# Fitting a two-helix minibinder to a DUF2267 protein

A surface that mixes exposed charges with hydrocarbon poses a problem of compensation. Burying nonpolar groups is favorable, but any charged group covered along the way loses water and needs a new partner. The site considered here, on a DUF2267 domain-containing protein from Actinomycetes, is of this kind: leucines, alanines and a proline lie among acidic and basic side chains.

Target sequence: MKYDELIAQVRQTATTFETNEQAESATRTVLTELGKRLGNNEASDLAAQLPPELKDILTDNSDNSGTVDDLDDFLRRVAEHKKAGTTPEEALDHAAAVFSTLAQFVSAGELDDLKSQLPASFSQLLRAD

Starting binder: QSESSREARKRRREIRWLERLLKELEKQLKRKEAAGEAHTESTKFLRALIAYVRRRIRELRAQ

Computed backbone of the complex, before any changes:
Amino acid sequence: MKYDELIAQVRQTATTFETNEQAESATRTVLTELGKRLGNNEASDLAAQLPPELKDILTDNSDNSGTVDDLDDFLRRVAEHKKAGTTPEEALDHAAAVFSTLAQFVSAGELDDLKSQLPASFSQLLRAD
Amino acid sequence: QSESSREARKRRREIRWLERLLKELEKQLKRKEAAGEAHTESTKFLRALIAYVRRRIRELRAQ
């Protein structure tokens, strides 16, 4: 899958995006925070199925600390990446768009692996449908 | 099935998804309240999420 196609799909999934640049920024922010919750092996496995432009975001932010946040804490951190502040509504819509896009483009085996590693609240966002 | 029936099924799936998400967020709120964190900025953010999800469910049911 090509980078531009992934970004276009994210933009089309959430109506709050006005530009591709906004969808790109949201994608990078959500993947940054997702990478922090993944172990190194899982981050590498997921990155192998992403466009080259996005691989390092996952692998550079992963570790094996075992820290687990609930979805609300995850979304709060996504919102905090913007100096002007992203609303809770926008944070949820952006994260849902990114996770939904990932669910459509990664393998079923990788999607199952992600769902098993993430809390149930996160797996609700990994919608293939 | 008609296009309208297909759209109604999609709307019902969206509502069910939002209801499952809402249940998870409400569990998190109960945990924060039990931990004495009812008035933190984290909990204020969570309450705003819950309010938004509830509003989305109402809007979809009204279609």
């Amino acid at each position: 899958m090509k980078y531009d196609e992934l970004i276009a799909q994210v933009r089309q999934t959430a109506t709050t995006f006005e530009t591709n640049e906004q969808a790109e920024s949201a994608t990078r922010t959500v993947l940054t925070e997702l990478g922090k919750r993944l172990g190194n092996n899982e981050a590498s496995d997921l990155a192998a199925q992403l466009p080259p432009e996005l691989k390092d975001i996952l692998t550079d932010n992963s570790d094996n600390s075992g820290t687990v946040d609930d979805l609300d804490d995850f979304l709060r951190r996504v919102a905090e990446h913007k100096k002007a502040g992203t609303t809770p509504e926008e944070a949820l819509d952006h994260a849902a768009a990114v996770f939904s896009t990932l669910a459509q483009f990664v393998s079923a085996g990788e999607l199952d692996d992600l769902k098993s590693q993430l809390p149930a609240s996160f797996s609700q966002l990994l919608r293939a449908d | 099935q008609s296009e309208s029936s297909r759209e109604a099924r999609k709307r019902r799936r969206e509502i069910r998804w939002l209801e499952r998400l809402l249940k998870e967020l409400e569990k998190q709120l109960k945990r924060k309240e039990a931990a004495g964190e009812a008035h933190t900025e984290s909990t204020k953010f969570l309450r705003a999420l819950i309010a938004y999800v509830r509003r989305r469910i109402r809007e979809l049911r009204a279609q």

All structures are computed, and every binding outcome is judged from those models, without measurement.

The binder has 63 residues, and every residue named from 70 upward belongs to the target. The binder's first helix runs from Trp17, near the target's C-terminal tail, to Lys32, beside Asp72 and Asp73. Its second helix lays Phe45, Leu49 and Tyr52 across target Leu75, Pro88 and Leu92. Each mutant is made from the best design so far and compared with it.

## Glu24 to Gln and Leu46 to Ile

Glu24, on the first helix, rests against target Ser121, and Leu46, on the second, against Asp72. Changing them to Gln and Ile is predicted to loosen the grip, so the starting design stays.

Both new residues keep those partners, but Leu49 loses Asp72 and Leu75, and Gln28 leaves Asp70. Branched Ile may disturb nearby packing, though either change could be responsible.

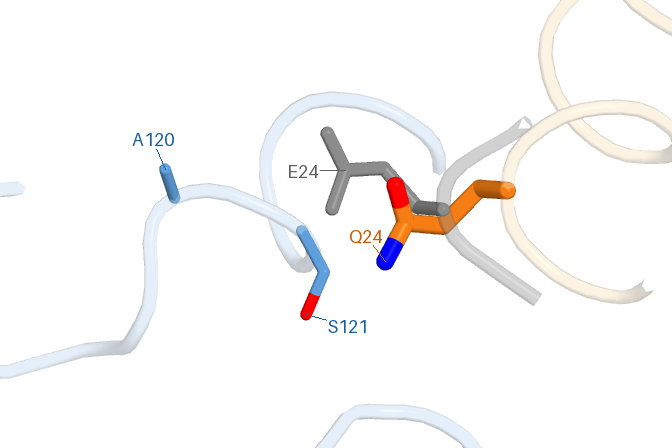
Glu24 to Gln near Ala120 and Ser121, with the old side chain gray, the new one orange and target residues blue. Here and below, any dashes link polar atoms that lie close in one sampled model; the text follows the consensus of the predictions, so the two can differ.

## Glu14 to Lys and Glu24 to Leu

Glu14 forms a salt bridge with target Arg127, while Glu24 touches Ser121. With Lys and Leu in their places, the modelled interaction gains strength, and both changes are carried forward.

Lys14 only grazes Asp129, Leu24 covers Ala120 and Ser121, and Trp17 gains contacts with Leu125 and the tail's backbone. Shedding negative charge plausibly suits this acidic target.

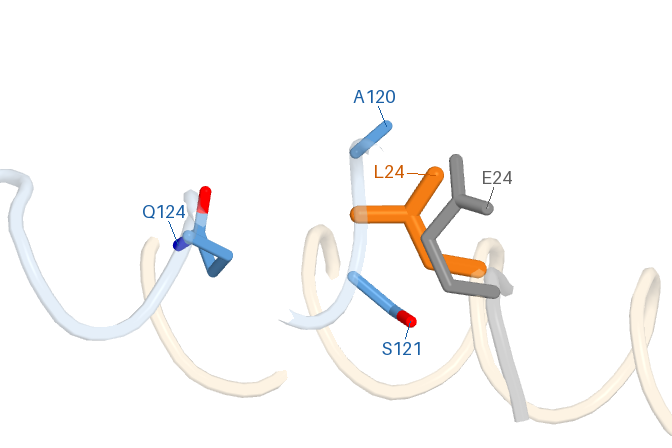
Glu24 to Leu near target Ala120, Ser121 and Gln124.

## Tyr52 to His

Tyr52, on the second helix, lies against target Glu89, Leu92 and Asp93, and hydrogen-bonds to the last. Against the best design so far, the His mutant is predicted to bind more weakly and is set aside.

His52 reaches only Glu89. The smaller, more polar ring probably leaves Leu92 poorly covered.

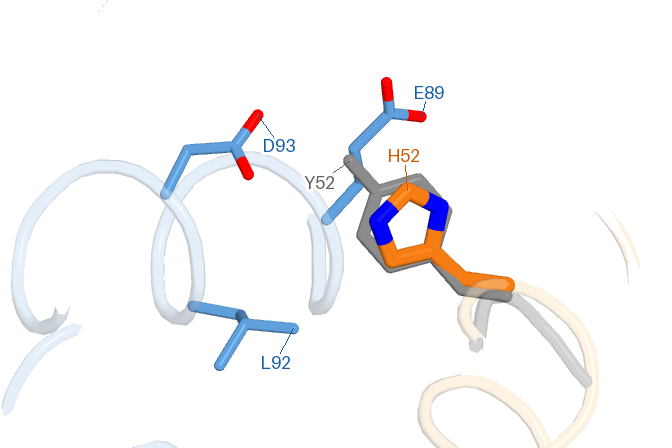
Tyr52 to His near target Glu89, Leu92 and Asp93.

## Trp17 to Ser and Val53 to Tyr

Trp17 packs against target Gln124, Leu125 and Asp129 and hydrogen-bonds to the tail's backbone, while Val53 scarcely meets Leu92. Substituting Ser and Tyr greatly loosens the predicted grip, and neither is kept.

The mutant has no reliable modelled placement. Losing the broad indole ring is a likely cause, but crowding by Tyr53 cannot be excluded.

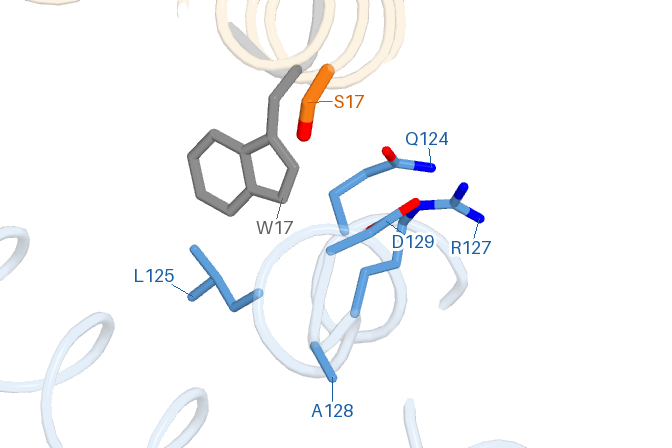
Trp17 to Ser near target Gln124, Leu125, Arg127, Ala128 and Asp129.

## Leu46 to Thr

Leu46 presses hydrocarbon against target Asp72. With Thr there, the computed interaction grows stronger, and this mutant becomes the best design so far.

Thr46 still packs against Asp72 and adds a hydrogen bond to it. Gln28 gains a hydrogen bond to Asp70, although Arg31 loses its salt bridge there. The hydroxyl probably compensates the partly covered carboxylate, as neither Leu nor Ile can.

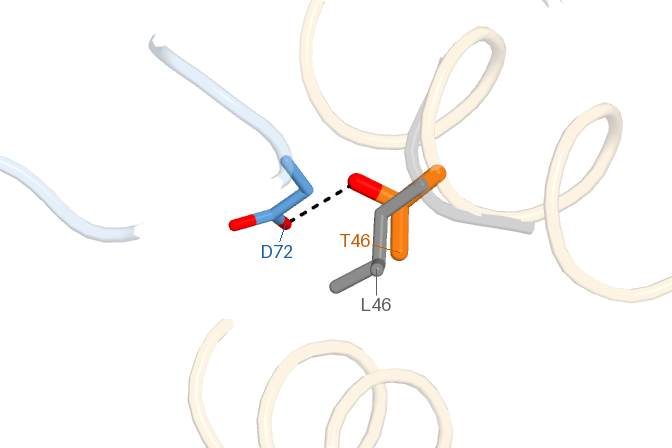
Leu46 to Thr beside target Asp72.

## Leu24 to Glu

Leu24 now touches target Ser121 and Gln124. Restoring Glu gives about the same predicted binding as the best design so far, and Leu stays.

Glu24 touches only Ser121. Gln28 loses its hydrogen bonds to the aspartates, while Arg31 regains Asp70. Position 24 appears tolerant, which suggests that Lys14 mattered more in the earlier pair.

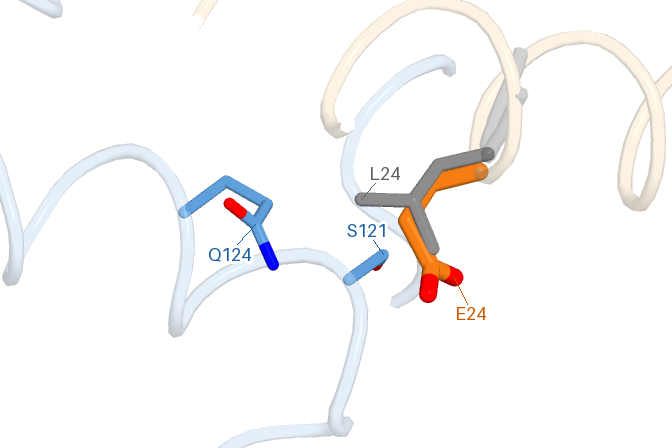
Leu24 to Glu near target Ser121 and Gln124.

## Ser42 to Asn and Leu49 to Met

On the second helix, Ser42 hydrogen-bonds to target Asp73 and touches Arg76, while Leu49 sits among Asp72, Leu75 and Pro88. Changing them to Asn and Met loosens the modelled grip sharply, and both are dropped.

Asn42 adds a hydrogen bond to Arg76, but Met49 loses Asp72, and Gln28 no longer hydrogen-bonds to that aspartate. The snug fit here may be upset by either change.

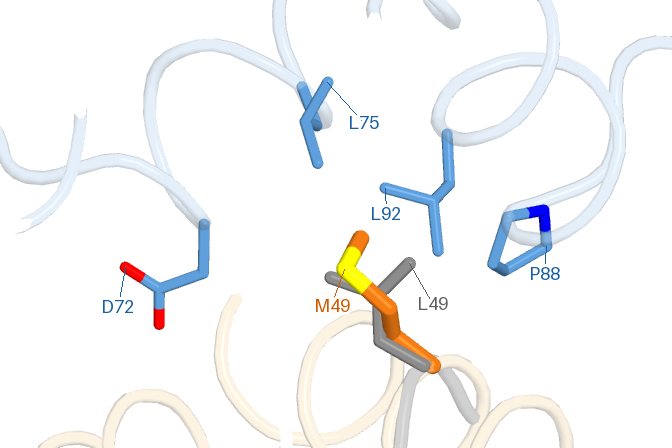
Leu49 to Met near target Asp72, Leu75, Pro88 and Leu92.

## Gln28 to Arg

Gln28, on the first helix, packs against and hydrogen-bonds to target Asp70 and Asp72. The Arg mutant's predicted interaction loses a great deal of strength, so Gln remains.

Arg28 forms salt bridges with Asp72 and Asp73, while Trp17 loses a backbone hydrogen bond to Gln124. Binder Lys32 already pairs with those aspartates, so another cation may crowd it and pay more for shedding water than it recovers.

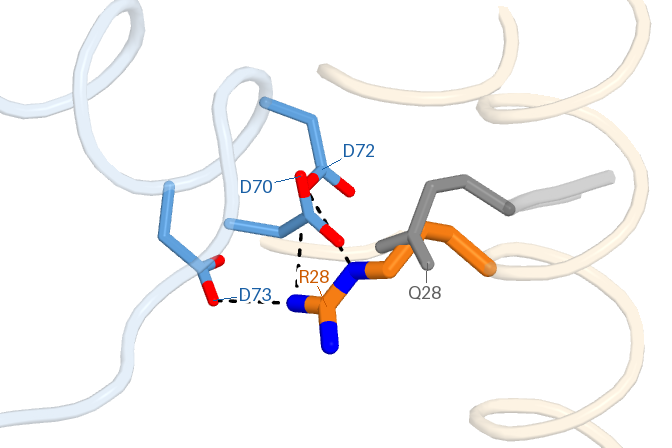
Gln28 to Arg near target Asp70, Asp72 and Asp73.

## Ser42 to Asn and Tyr52 to Met

Ser42 hydrogen-bonds to target Asp73, and Tyr52 to Asp93. Compared with the best design so far, the mutant carrying Asn and Met is expected to bind more weakly and is not kept.

Asn42 bonds to Arg76 instead of Asp73. Met52 keeps Glu89 and Leu92 but loses Asp93, and Arg56 gains a salt bridge with Glu89. This pair alone cannot show which change costs more.

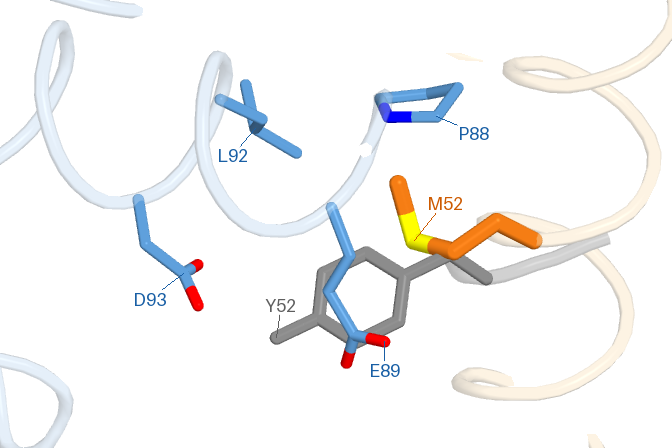
Tyr52 to Met near target Pro88, Glu89, Leu92 and Asp93.

## Arg13 to Lys and Ser42 to Asn

Arg13, on the first helix, just brushes target Asp129, while Ser42 sits against Asp73 and Arg76. Introducing Lys and Asn loosens the predicted grip, and the best design so far stands.

Lys13 packs against Asp129, and Asn42 again trades Asp73 for Arg76. Suspicion falls on Asn42, common to several setbacks.

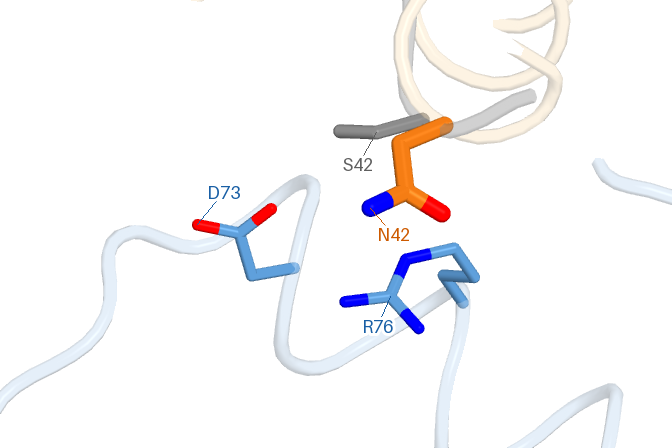
Ser42 to Asn near target Asp73 and Arg76.

## Tyr52 to Met

Tyr52, spanning target Glu89, Leu92 and Asp93, now changes to Met alone. The modelled interaction gains strength, and Met52 is carried forward.

Met52 packs against Glu89 and Leu92 with no bond to Asp93. Set beside the His mutant, this suggests that nonpolar cover for Leu92 matters more than that hydrogen bond. It also isolates Asn42 as the liability in the earlier pairing with Met52.

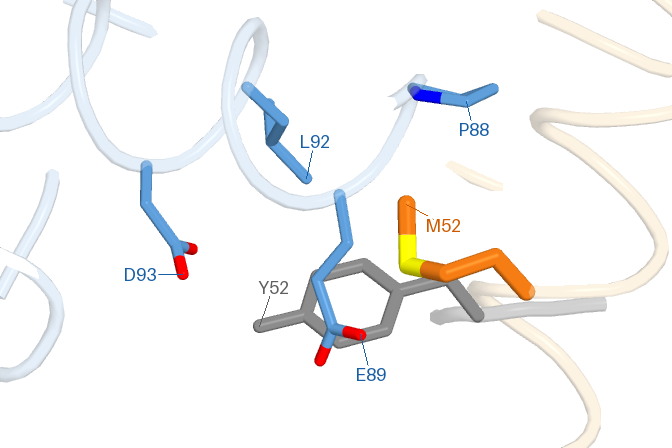
Tyr52 to Met, as a single change, near target Pro88, Glu89, Leu92 and Asp93.

## Gln28 to Ser

Gln28 lies against target Asp70 and Asp72, hydrogen-bonding to the latter. The Ser mutant and the best design so far are predicted to bind about equally, so Gln is retained.

Ser28 gives up the packing but keeps the bond to Asp72. A small, neutral donor appears to be adequate here.

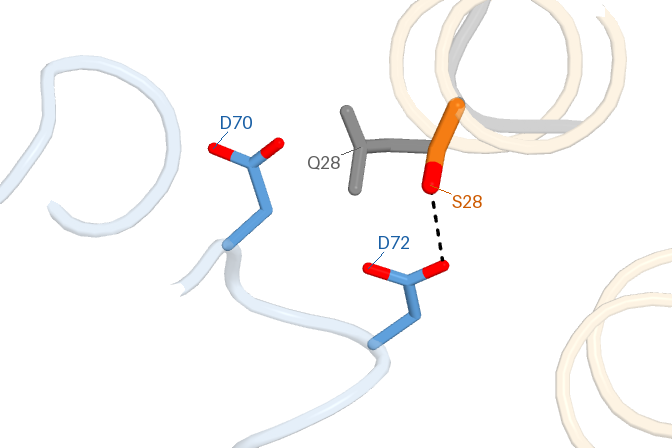
Gln28 to Ser near target Asp70 and Asp72.

## Lys14 to Glu and Gln28 to Val

Lys14 sits at the edge of contact with target Asp129, and Gln28 bonds to Asp72. Changing them to Glu and Val loosens the computed grip, and neither is adopted.

Glu14 finds no lasting partner, Val28 touches only Asp70, and Trp17 loses Gln124 and its bond to the Arg127 backbone. Negative charge near the tail and lost contact with Asp72 are both plausible causes.

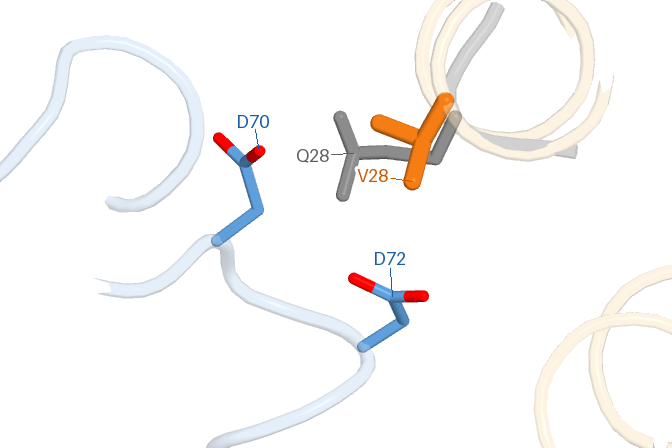
Gln28 to Val near target Asp70 and Asp72.

## Glu41 to Lys

Glu41, on the second helix, makes only glancing contact with target Arg76. With Lys there, the predicted interaction loses strength, so Glu stays.

Lys41 is equally peripheral, and Trp17 loses Ala128 and its bond to the Arg127 backbone. The local contacts explain little, although repulsion from Arg76 may contribute.

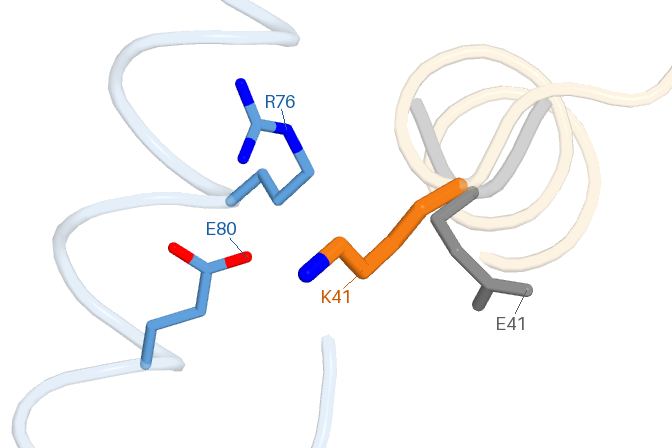
Glu41 to Lys near target Arg76 and Glu80.

## Gln28 to Lys

Gln28, still against target Asp70 and Asp72, changes to Lys. Relative to the best design so far, this mutant is predicted to bind far more weakly and is discarded.

Lys28 forms salt bridges with Asp70, Asp72 and Asp73, yet Trp17 loses hydrogen bonds at the tail. As with Arg, a cation here may pull the first helix out of its preferred position.

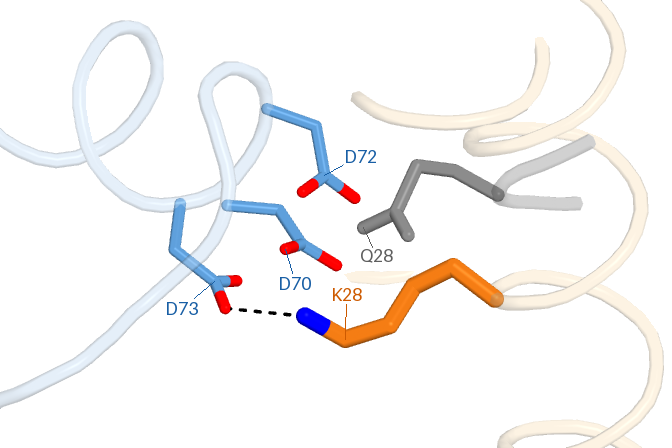
Gln28 to Lys near target Asp70, Asp72 and Asp73.

## Gln28 to Asn and Phe45 to Leu

Gln28 bonds to target Asp72, while Phe45, on the second helix, nestles among Leu75, Arg76, Ala79 and Pro88. Substituting Asn and Leu severely loosens the predicted grip, and both are rejected.

No trustworthy bound structure emerges. Since position 28 accepts the smaller Ser, losing the aromatic ring is the likelier cause, though this remains untested alone.

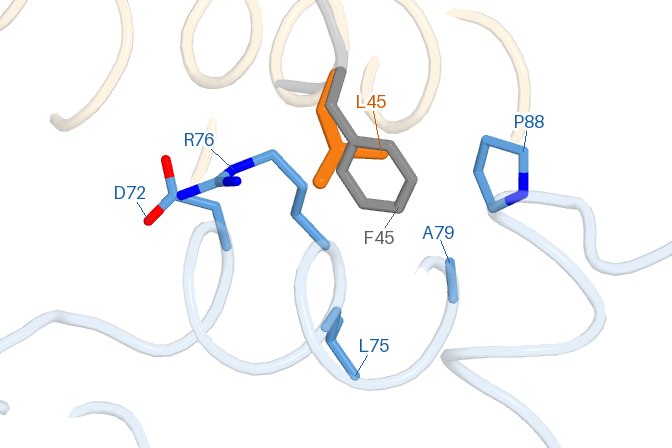
Phe45 to Leu, with the mutant laid onto the earlier design's pose, near target Asp72, Leu75, Arg76, Ala79 and Pro88.

## Leu21 to Phe and Ser42 to Thr

Leu21, on the first helix, touches target Leu92, and Ser42 hydrogen-bonds to Asp73. With Phe and Thr, the modelled interaction loses much of its strength, and the pair is dropped.

Phe21 reaches Leu71 as well as Leu92, but Thr42 loses Asp73 and Trp17 loses hydrogen bonds to the tail. Extra bulk at either position may keep the helices from seating properly.

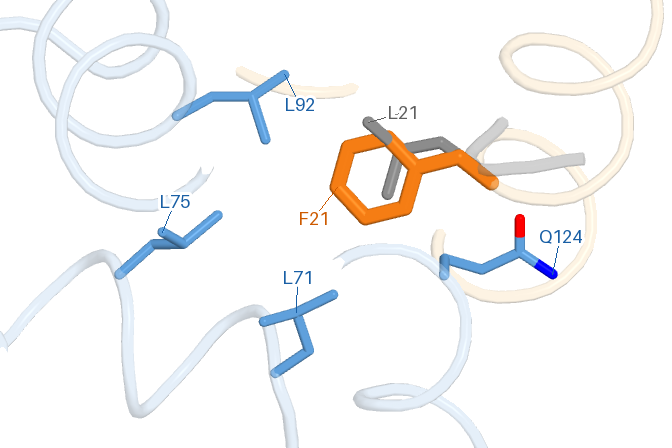
Leu21 to Phe near target Leu71, Leu75, Leu92 and Gln124.

## Gln28 to Met and Arg56 to Lys

Gln28 contacts target Asp70 and Asp72, while Arg56, on the second helix, forms salt bridges with Glu89 and Asp93. Against the best design so far, the mutant with Met and Lys is predicted to bind more tightly, and both changes are kept.

Met28 lies along Asp70 and Asp72 and reaches Leu71. Lys56 keeps only Glu89, and Lys14 gains a salt bridge with Asp129. A long, uncharged chain may exploit nonpolar surface between the aspartates, but the credit cannot be divided.

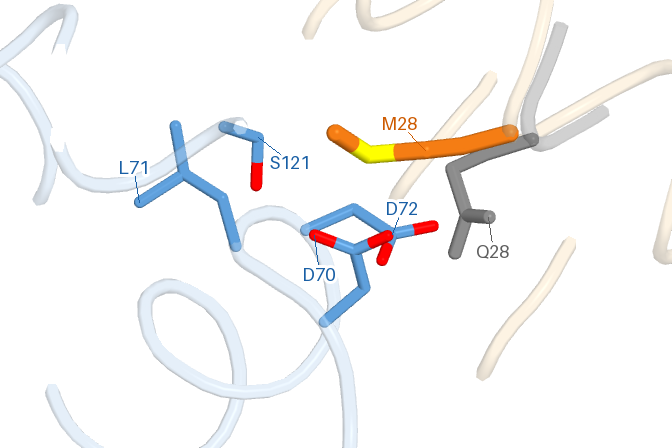
Gln28 to Met near target Asp70, Leu71, Asp72 and Ser121.

## Trp17 to Met and Phe45 to Tyr

Trp17 covers target Gln124, Leu125 and Asp129, and Phe45 sits among Leu75, Arg76, Ala79 and Pro88. Changing them to Met and Tyr loosens the predicted grip, so neither is retained.

Tyr45 keeps the same partners, whereas Met17 touches only Gln124, and Arg13 and Lys14 lose Asp129. The missing indole is the more visible defect, although the added hydroxyl could also carry a cost.

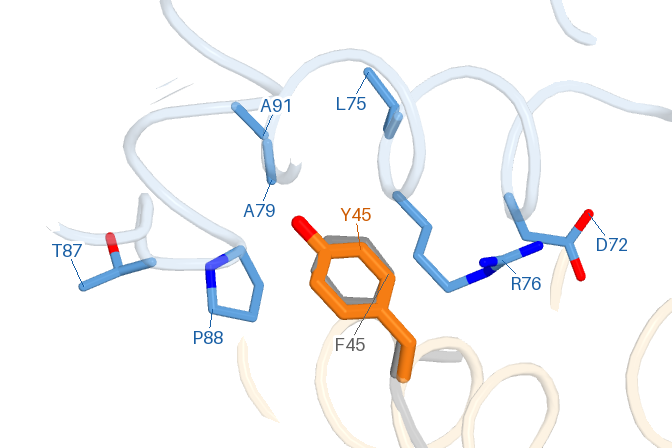
Phe45 to Tyr near target Leu75, Arg76, Ala79 and Pro88.

## What the target asks of a binder

The best design overall carries Lys14, Leu24, Met28, Thr46, Met52 and Lys56. It is predicted to bind far more strongly than the starting design, with a confidently modelled interface.

Final binder: QSESSREARKRRRKIRWLERLLKLLEKMLKRKEAAGEAHTESTKFTRALIAMVRRKIRELRAQ

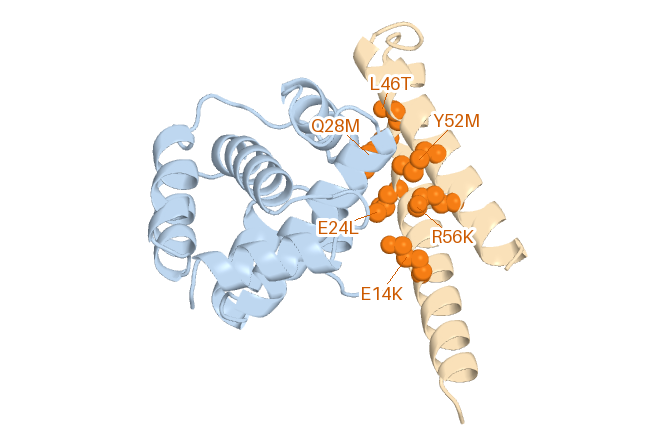
The whole final complex, with the target pale blue, the binder pale orange and side chains that differ from the start as orange spheres.

The predictions favor a nonpolar center, with Phe45 and Leu49 over target Leu75 and Pro88, Leu21 and Met52 against Leu92, and Trp17 along the tail. Every mutant replacing Trp17, Leu21, Phe45 or Leu49 fares worse, although each also carries another change.

Beside the aspartates, the models favor small hydroxyl side chains: Ser42 for Asp73 and Thr46 for Asp72. Position 28 suits an uncharged residue that still reaches Asp72, such as Met, Gln or Ser, while position 24 accepts Leu or Glu. Positive charge sits best at the rim, where Lys14, Arg31, Lys32 and Lys56 meet the target's carboxylates.

The changes to avoid are Arg or Lys at 28, Lys at 41, Asn at 42 and His at 52. Even on this acidic surface, added salt bridges can accompany much weaker predicted binding, so each charge has to be judged by where it sits.